Client: A tyrosine in a loop, next to a lysine at the end of a helix, marks this site on a PTS EIIA type-2 domain-containing protein from Leptotrichiaceae. My binder is an antibody Fv.

Target: MFQKEDIYLDVDAKNYIELFEKMAKVFKEKRYVKETYLKSVLEREKKYPTGFEFDGYNIGLPHTDAEHISVQKIILIRLKNEIEYREVVTNKKIPIKIFIMLLIKNGEDQTTILGKLIEIIGEKEFYRKVSEAKKVEDLKELYE

Starting design: VH: DVQLQESGPSLVKPSQTLSLTCSVTGDSVSDHRSSWIRKFPGNRLEYMGYVNPYGSTIYNPSLKSRISITRDTSKNQYYLDLNSVTTEDTATYYCANILLAYWGQGTLVTVSA VL: DIVLTQSPATLSVTPGNSVSLSCRASQSVYILLHWYQQKSHESPRLLIKYASTRLSGIPSRFRGRGRGTRFRLSINSVETEDFGMYFCQQSFLDISTFGGGTKLEIK

Predicted structure:
């Protein structure tokens, strides 16, 4: 599901706007996204929060419409520190430090890909492994 | 702090249009999905549809061209219009927002001659 | 359309005993299944999101589990305030659907 080069640990960001700006720059340099991506994902997150609250942990799943995506990728990000985010069902503020940024290309079944991913992150063991990793190689089972 | 309240007639005649209002406080209708749900006699719940933050609508196919959901962001309200009602549209109507975390109290609408 | 089938339709239980309610989906909804309680003359109240995550303020005696097409809501040591209707709801598709409900009543 993941590729080694798409796993980022200990990213420094003060809020989700800064996180999205940093990652959009990386995605543009790698030609994963179009020029319209950053504005689109920021606007979508504001209107449709993607914070998922589970029992004892939280994960963000930022994504936007496929028209802004050039290459399909699933990007795993762990921040140095938790940031404020919004929970998708209740819109309440929740702290999140682990994000999966979804770059889903047009023509894929977006709802099925999201459903499968939500099922994976709903397992506490996934969160524990990502939280405890000291380097990307500790997560090799995710990309092999 | 999000509160929703349904208002409108409790009795509607067959073939008329059922029109309901949802008044929202503690949040903006322009910021979240705004939904209508109804509960029939016998406890069956039906998700009727929604208007999203961009003003686009999605409707239950079972209601097709009979349903219209609109909003007035200046009044912080959204509306249900259900055309050509029959006695089978008798139900308690609820407004709810976001992903159904917050519900109004519900309003019983009876369709009877 | 995703059909959610709840069973049993009615559960009669003495307070203090435990119960388990079933919800089966006609196709996988992954973990995008939620549980609601509705007492007489009240609106539905969301109890559990994502199959197993309790909302704030929901007693720990309520536990949800399952994924895919099979889900259960357990209530350990039922209290008198727990009687009412219970509905499952899927949010996998844009147009959500609800199960037919399980009535929890005093034995």
């Amino acid at each position: 599901m993941f590729q080694k080069e798409d796993i980022y640990l200990d990213v420094d960001a003060k809020n989700y706007i800064e996180l999205f700006e940093k990652m959009a720059k990386v995605f543009k340099e790698k030609r994963y996204v179009k020029e319209t991506y950053l504005k689109s994902v920021l606007e979508r997150e504001k209107k449709y929060p993607t914070g998922f609250e589970f029992d004892g942990y939280n994960i963000g799943l930022p994504h936007t419409d496929a028209e802004h995506i050039s290459v399909q990728k699933i990007i795993l990000i762990r921040l140095k520190n938790e940031i404020e985010y919004r929970e998708v069902v209740t819109n309440k503020k929740i702290p999140i430090k682990i994000f999966i940024m979804l770059l889903i290309k047009n023509g894929e079944d977006q709802t099925t890909i999201l459903g499968k991913l939500i099922e994976i992150i709903g397992e506490k063991e996934f969160y524990r492994k990502v939280s405890e990793a000291k380097k990307v190689e500790d997560l090799k089972e995710l990309y092999e | 702090d999000v509160q929703l309240q349904e208002s409108g007639p409790s009795l509607v005649k067959p073939s008329q249009t059922l029109s309901l209002t949802c008044s929202v406080t503690g949040d903006s209708v322009s910021d979240h999905r705004s939904s209508w749900i109804r509960k029939f006699p016998g406890n069956r719940l039906e998700y009727m549809g929604y208007v999203n933050p961009y003003g686009s609508t999605i409707y239950n196919p079972s209601l097709k061209s009979r349903i219209s959901i609109t909003r007035d962001t200046s009044k912080n309200q959204y509306y249900l219009d259900l055309n050509s009602v029959t006695t089978e549209d008798t139900a308690t109507y609820y407004c709810a927002n976001i992903l159904l975390a917050y519900w109004g109290q519900g309003t019983l609408v009876t369709v009877s001659a | 359309d995703i059909v959610l089938t709840q069973s049993p339709a009615t559960l009669s239980v003495t307070p203090g005993n435990s119960v388990s309610l079933s919800c089966r989906a006609s196709q996988s909804v992954y973990i995008l299944l939620h549980w609601y309680q509705q007492k007489s003359h009240e609106s539905p109240r969301l109890l559990i999101k994502y199959a197993s995550t309790r909302l704030s303020g929901i007693p720990s005696r309520f536990r949800g589990r399952g994924r895919g097409t099979r889900f259960r809501l357990s209530i350990n040591s039922v209290e008198t305030e727990d009687f009412g209707m219970y509905f499952c709801q899927q949010s996998f598709l844009d147009i959500s659907t609800f199960g037919g409900g399980t009535k929890l009543e005093i034995k």

Consultant: The structures and outcomes here are computational predictions, not assay results. H: and L: mark the binder's heavy and light chains, each numbered sequentially; unprefixed residues, like that Tyr48 and Lys47, are the target's. Each variant is compared with the parent sequence, the best design so far.

Client: L:Tyr50 in CDR-L2 lies against Phe52, Glu53, Phe54, Val88 and Val89 and hydrogen-bonds to Glu87; L:Ser56 has no steady contact. Does leucine in place of L:Tyr50, with histidine in place of L:Ser56, leave binding intact?

Consultant: No, it severely impairs predicted binding, and no reliable pose emerges. Leucine may cover that largely hydrophobic patch less well than a ring, though neither swap is isolated.

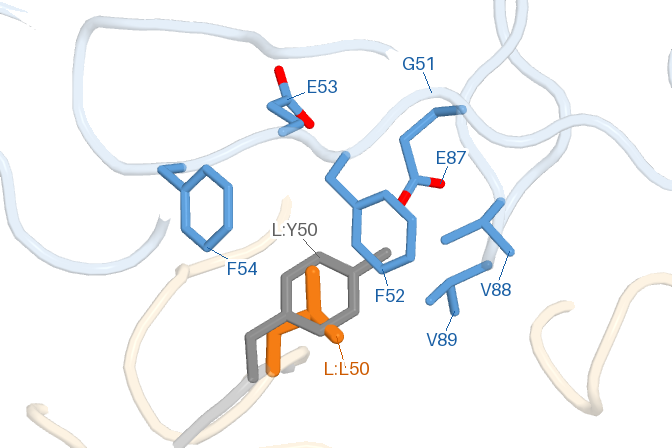
Leucine (orange) in place of L:Tyr50 (gray), with target residues including Phe52, Phe54 and Glu87 in blue. These views use one predicted model apiece and draw its polar contacts as dashes; the text follows the consensus of the predictions, so the two can differ.

Client: H:Leu99 in CDR-H3 touches Val88 and Val89; L:Tyr30 in CDR-L1 rests on Gly115, Lys116 and Glu119. Does binding get worse or better with phenylalanine in place of H:Leu99 and tryptophan in place of L:Tyr30?

Consultant: Much worse, most likely. The binder cannot be placed with confidence, so crowding by either larger side chain is only a guess.

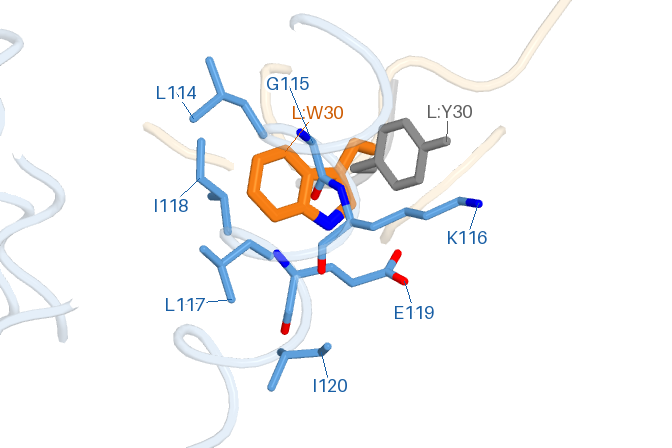
Tryptophan in place of L:Tyr30, overlaid on the parent's pose near Gly115, Lys116 and Glu119.

Client: H:Tyr54 in CDR-H2 meets Glu43, Lys47 and Tyr48; framework L:Lys49 forms salt bridges with Glu53 and Glu87. What do phenylalanine in place of H:Tyr54 and arginine in place of L:Lys49 do to binding?

Consultant: They greatly weaken predicted binding, leaving no dependable pose. Both look conservative, but the missing hydroxyl or the bulkier charged group could matter.

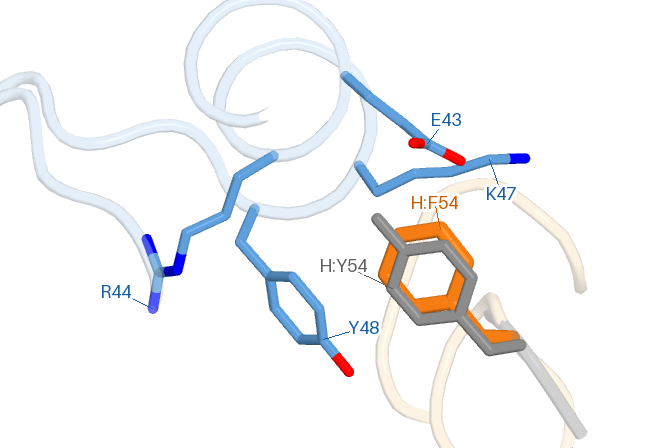
Phenylalanine in place of H:Tyr54, overlaid on the parent's pose near Glu43, Lys47 and Tyr48.

Client: L:Leu32 touches Ile118, on the helix where L:Tyr30 rests. So if I introduce arginine in place of L:Tyr30 and serine in place of L:Leu32, does binding go down?

Consultant: Yes, it is predicted to drop. The pose changes, with L:Arg30 pairing with Glu53 and L:Ser32 making no lasting contact. The original pair may help seat CDR-L1 on the helix.

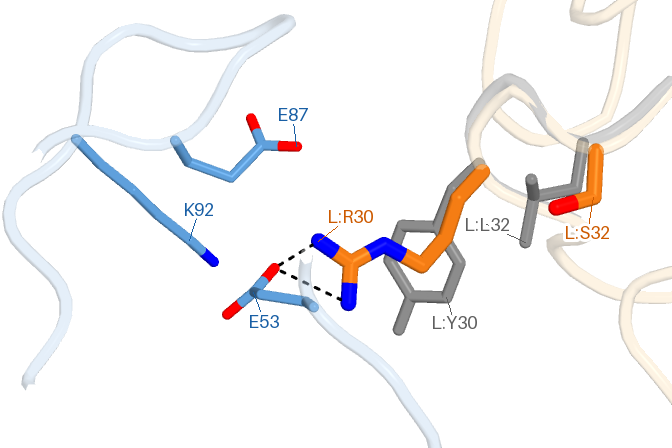
Arginine in place of L:Tyr30 and serine in place of L:Leu32, with the parent overlaid on the new pose near Glu53, Glu87 and Lys92.

Client: H:Asp31 in CDR-H1 only grazes Lys47, while H:Leu99 meets the valines and L:Tyr30 the helix. Can you tell me whether glutamate in place of H:Asp31, valine in place of H:Leu99 and histidine in place of L:Tyr30 improve or worsen binding?

Consultant: They worsen predicted binding sharply, and the pose is uncertain. The smaller valine or histidine might leave packing gaps.

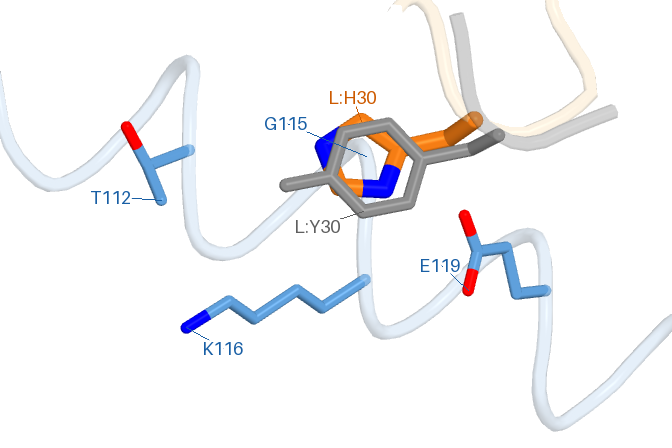
Histidine in place of L:Tyr30, near Gly115, Lys116 and Glu119.

Client: H:His32 hydrogen-bonds to Asn91, and H:Asn52 to Tyr48. Should glycine in place of H:His32, with aspartate in place of H:Asn52, be avoided?

Consultant: No, the pair boosts predicted binding, and this becomes the parent sequence. H:Gly32 forms a backbone-to-backbone hydrogen bond with Lys47, while H:Asp52 rests against Tyr48. Losing a side chain may let CDR-H1 approach more closely, though either swap could be responsible.

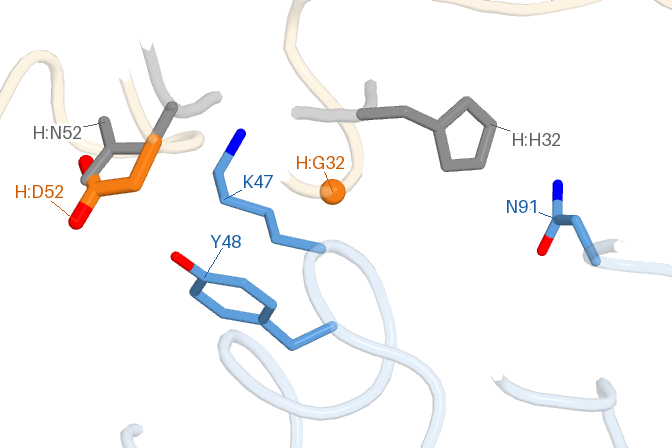
Aspartate in place of H:Asn52 and glycine in place of H:His32, near Lys47, Tyr48 and Asn91.

Client: H:Asp31 now brushes Lys46, Lys47 and Arg86; L:Phe92 in CDR-L3 touches Thr111 and Thr112. Do arginine in place of H:Asp31 and tyrosine in place of L:Phe92 leave binding intact?

Consultant: Yes, and they are predicted to improve it, so both carry forward. H:Arg31 lies against Asn91, and L:Tyr92 keeps Thr111 while hydrogen-bonding to Thr112. Together these may outweigh H:Ile98 losing contact with Thr90.

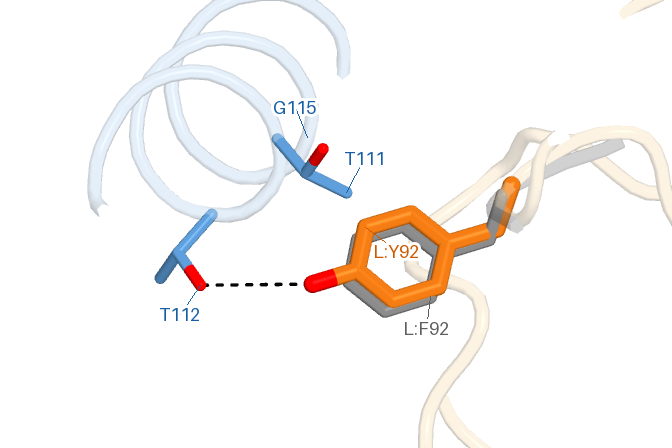
Tyrosine in place of L:Phe92, near Thr111 and Thr112.

Client: H:Tyr54 covers Lys47 and Tyr48; H:Tyr102 in CDR-H3 touches Thr90 and hydrogen-bonds to its backbone. Does binding get worse or better with arginine in place of H:Tyr54 and isoleucine in place of H:Tyr102?

Consultant: Far worse, most likely. H:Arg54 forms a salt bridge with Asp65, but H:Ile102 has no steady partner and L:Lys49 loses Val89. The charge pair apparently cannot replace what the tyrosines provide.

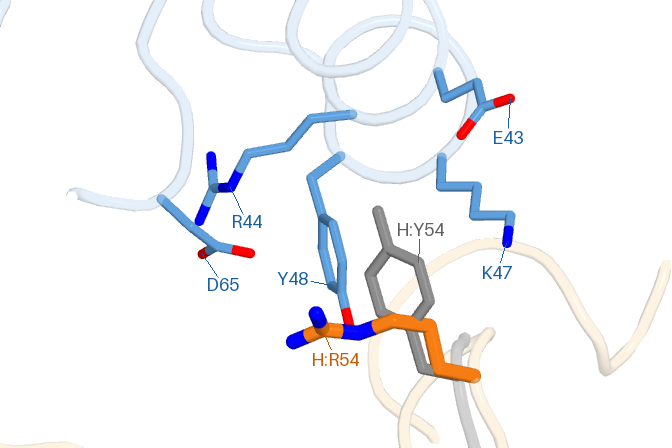
Arginine in place of H:Tyr54, near Lys47, Tyr48 and Asp65.

Client: L:Leu32 meets Ile118, and L:Tyr92 meets Thr111 and Thr112. What do arginine in place of L:Leu32 and tryptophan in place of L:Tyr92 do to binding?

Consultant: They weaken predicted binding drastically, with no trustworthy pose. A charge beside hydrophobic Ile118, or a larger ring lacking the hydroxyl, could be the cause.

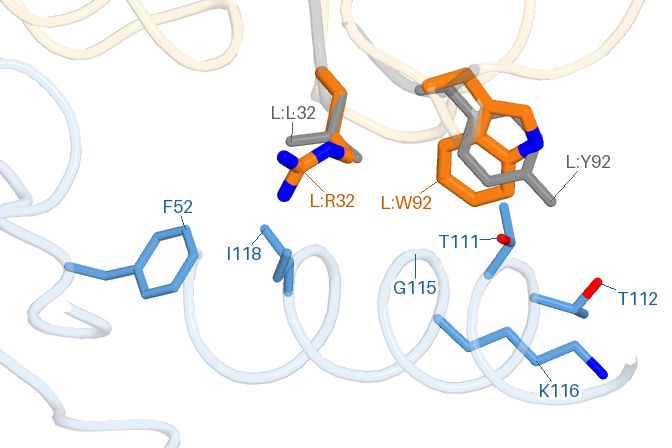
Arginine in place of L:Leu32 and tryptophan in place of L:Tyr92, overlaid on the parent's pose near Thr111, Thr112 and Ile118.

Client: H:Ser30 skims Lys47, and L:Tyr50 now sits on Phe52 and Phe54. So if I introduce tyrosine in place of H:Ser30 and tryptophan in place of L:Tyr50, does binding go down?

Consultant: Yes, computed binding drops. H:Tyr30 finds no stable contact, yet L:Trp50 adds Val88 and Val89, and L:Arg67 gains a salt bridge with Glu119. The contacts don't explain the decline.

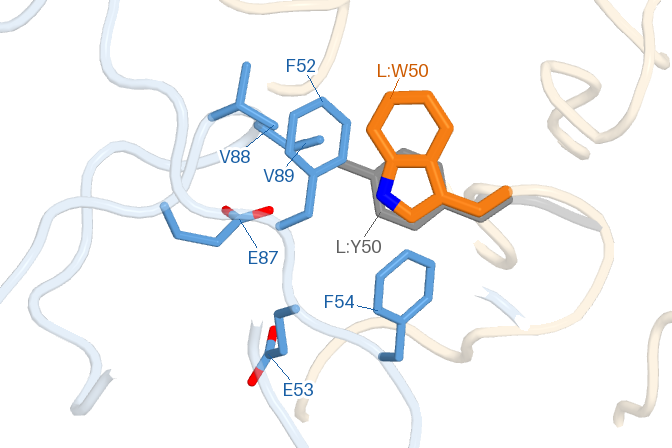
Tryptophan in place of L:Tyr50, near Phe52, Phe54, Val88 and Val89.

Client: H:Ser56 and H:Ile58 in CDR-H2 lack steady contacts; H:Leu99 touches Val89. Do lysine in place of H:Ser56, glutamate in place of H:Ile58 and glutamine in place of H:Leu99 improve or worsen binding?

Consultant: They improve predicted binding, giving a new parent sequence. H:Gln99 reaches Val88 as well as Val89, while neither new charge engages the target. Elsewhere, H:Asp27 hydrogen-bonds to Asn91, H:Arg33 meets Tyr48 and H:Ile98 regains Thr90. The heavy-chain loops may settle better, but no single swap earns the credit.

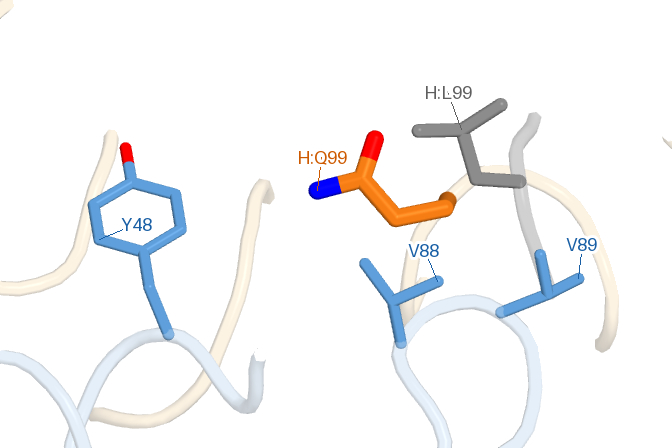
Glutamine in place of H:Leu99, near Tyr48, Val88 and Val89.

Client: H:Tyr54 still covers Lys47 and Tyr48, and L:Tyr30 covers Gly115, Lys116 and Glu119. Should arginine in place of H:Tyr54, with isoleucine in place of L:Tyr30, be avoided?

Consultant: Yes, predicted binding drops steeply. H:Arg54 again pairs with Asp65 but sits near Lys47, which may repel it. L:Ile30 touches Thr112 and Gly115, while H:Arg31, H:Arg33 and H:Ile98 lose packing contacts.

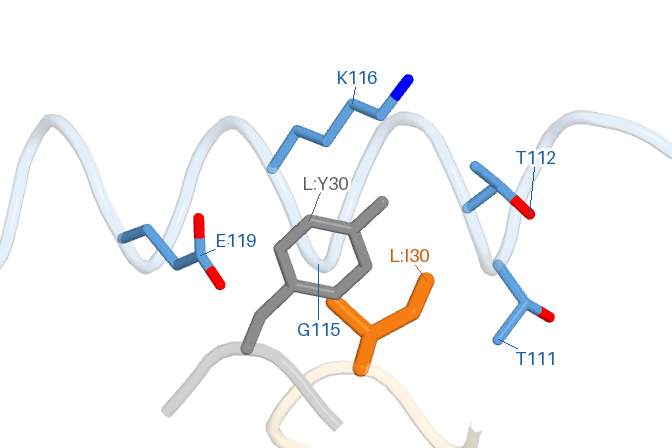
Isoleucine in place of L:Tyr30, near Thr112, Gly115 and Glu119.

Client: H:Arg33 touches Tyr48, H:Pro53 touches Lys47 and Tyr48, and L:Leu32 touches Ile118. Do tyrosine in place of H:Arg33, glycine in place of H:Pro53 and serine in place of L:Leu32 leave binding intact?

Consultant: Yes, predicted binding is essentially untouched, and the parent sequence stays. H:Tyr33 keeps Tyr48, the H:Gly53 backbone hydrogen-bonds to Lys47 and Tyr48, and L:Ser32 scarcely reaches Ile118. L:Tyr50 trades Phe54 for Ile118, among other shifts. Gains and losses plausibly cancel.

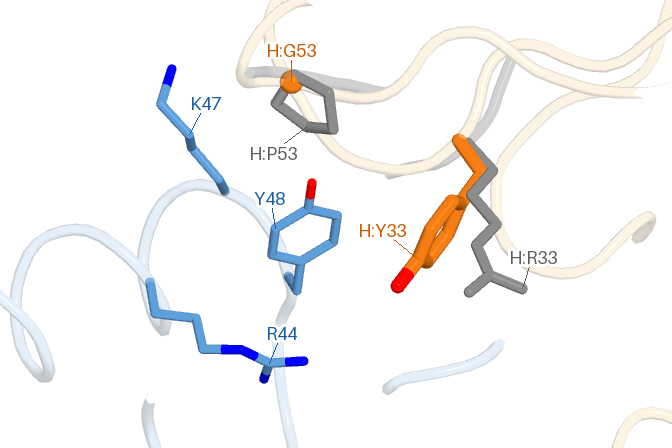
Glycine in place of H:Pro53 and tyrosine in place of H:Arg33, near Arg44, Lys47 and Tyr48.

Client: With L:Tyr30 on the helix and L:Tyr50 on Phe52 and Phe54, does binding get worse or better with tryptophan in place of L:Tyr30 and leucine in place of L:Tyr50?

Consultant: Much worse, most likely. L:Trp30 touches Thr111 and Gly115, and L:Leu50 touches Phe52 and Val89. H:Arg31 loses its hydrogen bond to Lys46 and approaches the like-charged Arg86, suggesting that the disturbance spreads across the interface.

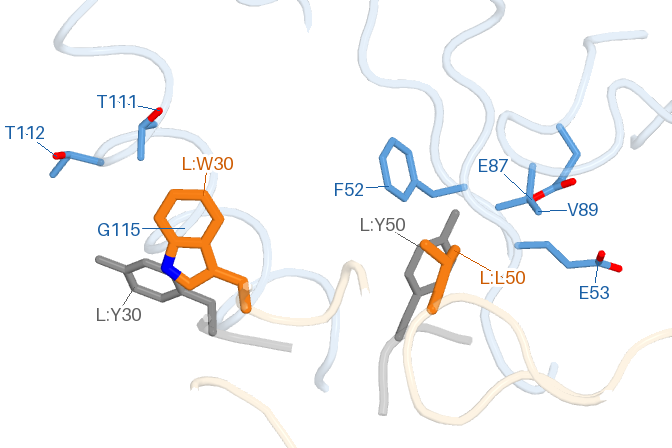
Leucine in place of L:Tyr50 and tryptophan in place of L:Tyr30, near Phe52, Val89, Thr111 and Gly115.

Client: Which design comes out best?

Consultant: The one carrying H:Arg31, H:Gly32, H:Asp52, H:Lys56, H:Glu58, H:Gln99 and L:Tyr92. Its predicted binding is far better than the starting design's, and its interface is modelled with confidence.

Final design: VH: DVQLQESGPSLVKPSQTLSLTCSVTGDSVSRGRSSWIRKFPGNRLEYMGYVDPYGKTEYNPSLKSRISITRDTSKNQYYLDLNSVTTEDTATYYCANIQLAYWGQGTLVTVSA VL: DIVLTQSPATLSVTPGNSVSLSCRASQSVYILLHWYQQKSHESPRLLIKYASTRLSGIPSRFRGRGRGTRFRLSINSVETEDFGMYFCQQSYLDISTFGGGTKLEIK

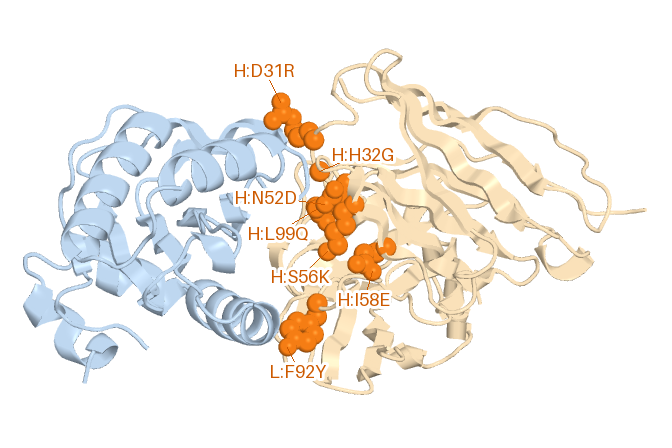
The whole final complex, with the target pale blue, the binder pale orange and side chains that differ from the start as orange spheres.

Client: What does this target want from a binder?

Consultant: Around Lys47 and Tyr48, the predictions favor close backbone contact from H:Gly32, a short polar side chain at H:Asp52 and the ring of H:Tyr54. From Val88 to Asn91, they favor packing by H:Ile98, H:Gln99, H:Ala101 and H:Arg31, with hydrogen bonds from H:Tyr102 and H:Asp27.

On the light chain, they favor L:Tyr50 on the phenylalanines, positive L:Lys49 by Glu53 and Glu87, L:Tyr30 and L:Tyr92 along the helix, and hydrophobic L:Ile31 and L:Leu32 at Ile118, though serine can replace that leucine in one combination.

They disfavor replacing L:Tyr30, L:Tyr50 or H:Tyr54, even with another aromatic, and putting arginine at L:Leu32. Because every variant combines swaps, these preferences are inferences, strongest for those three tyrosines, where the losses recur.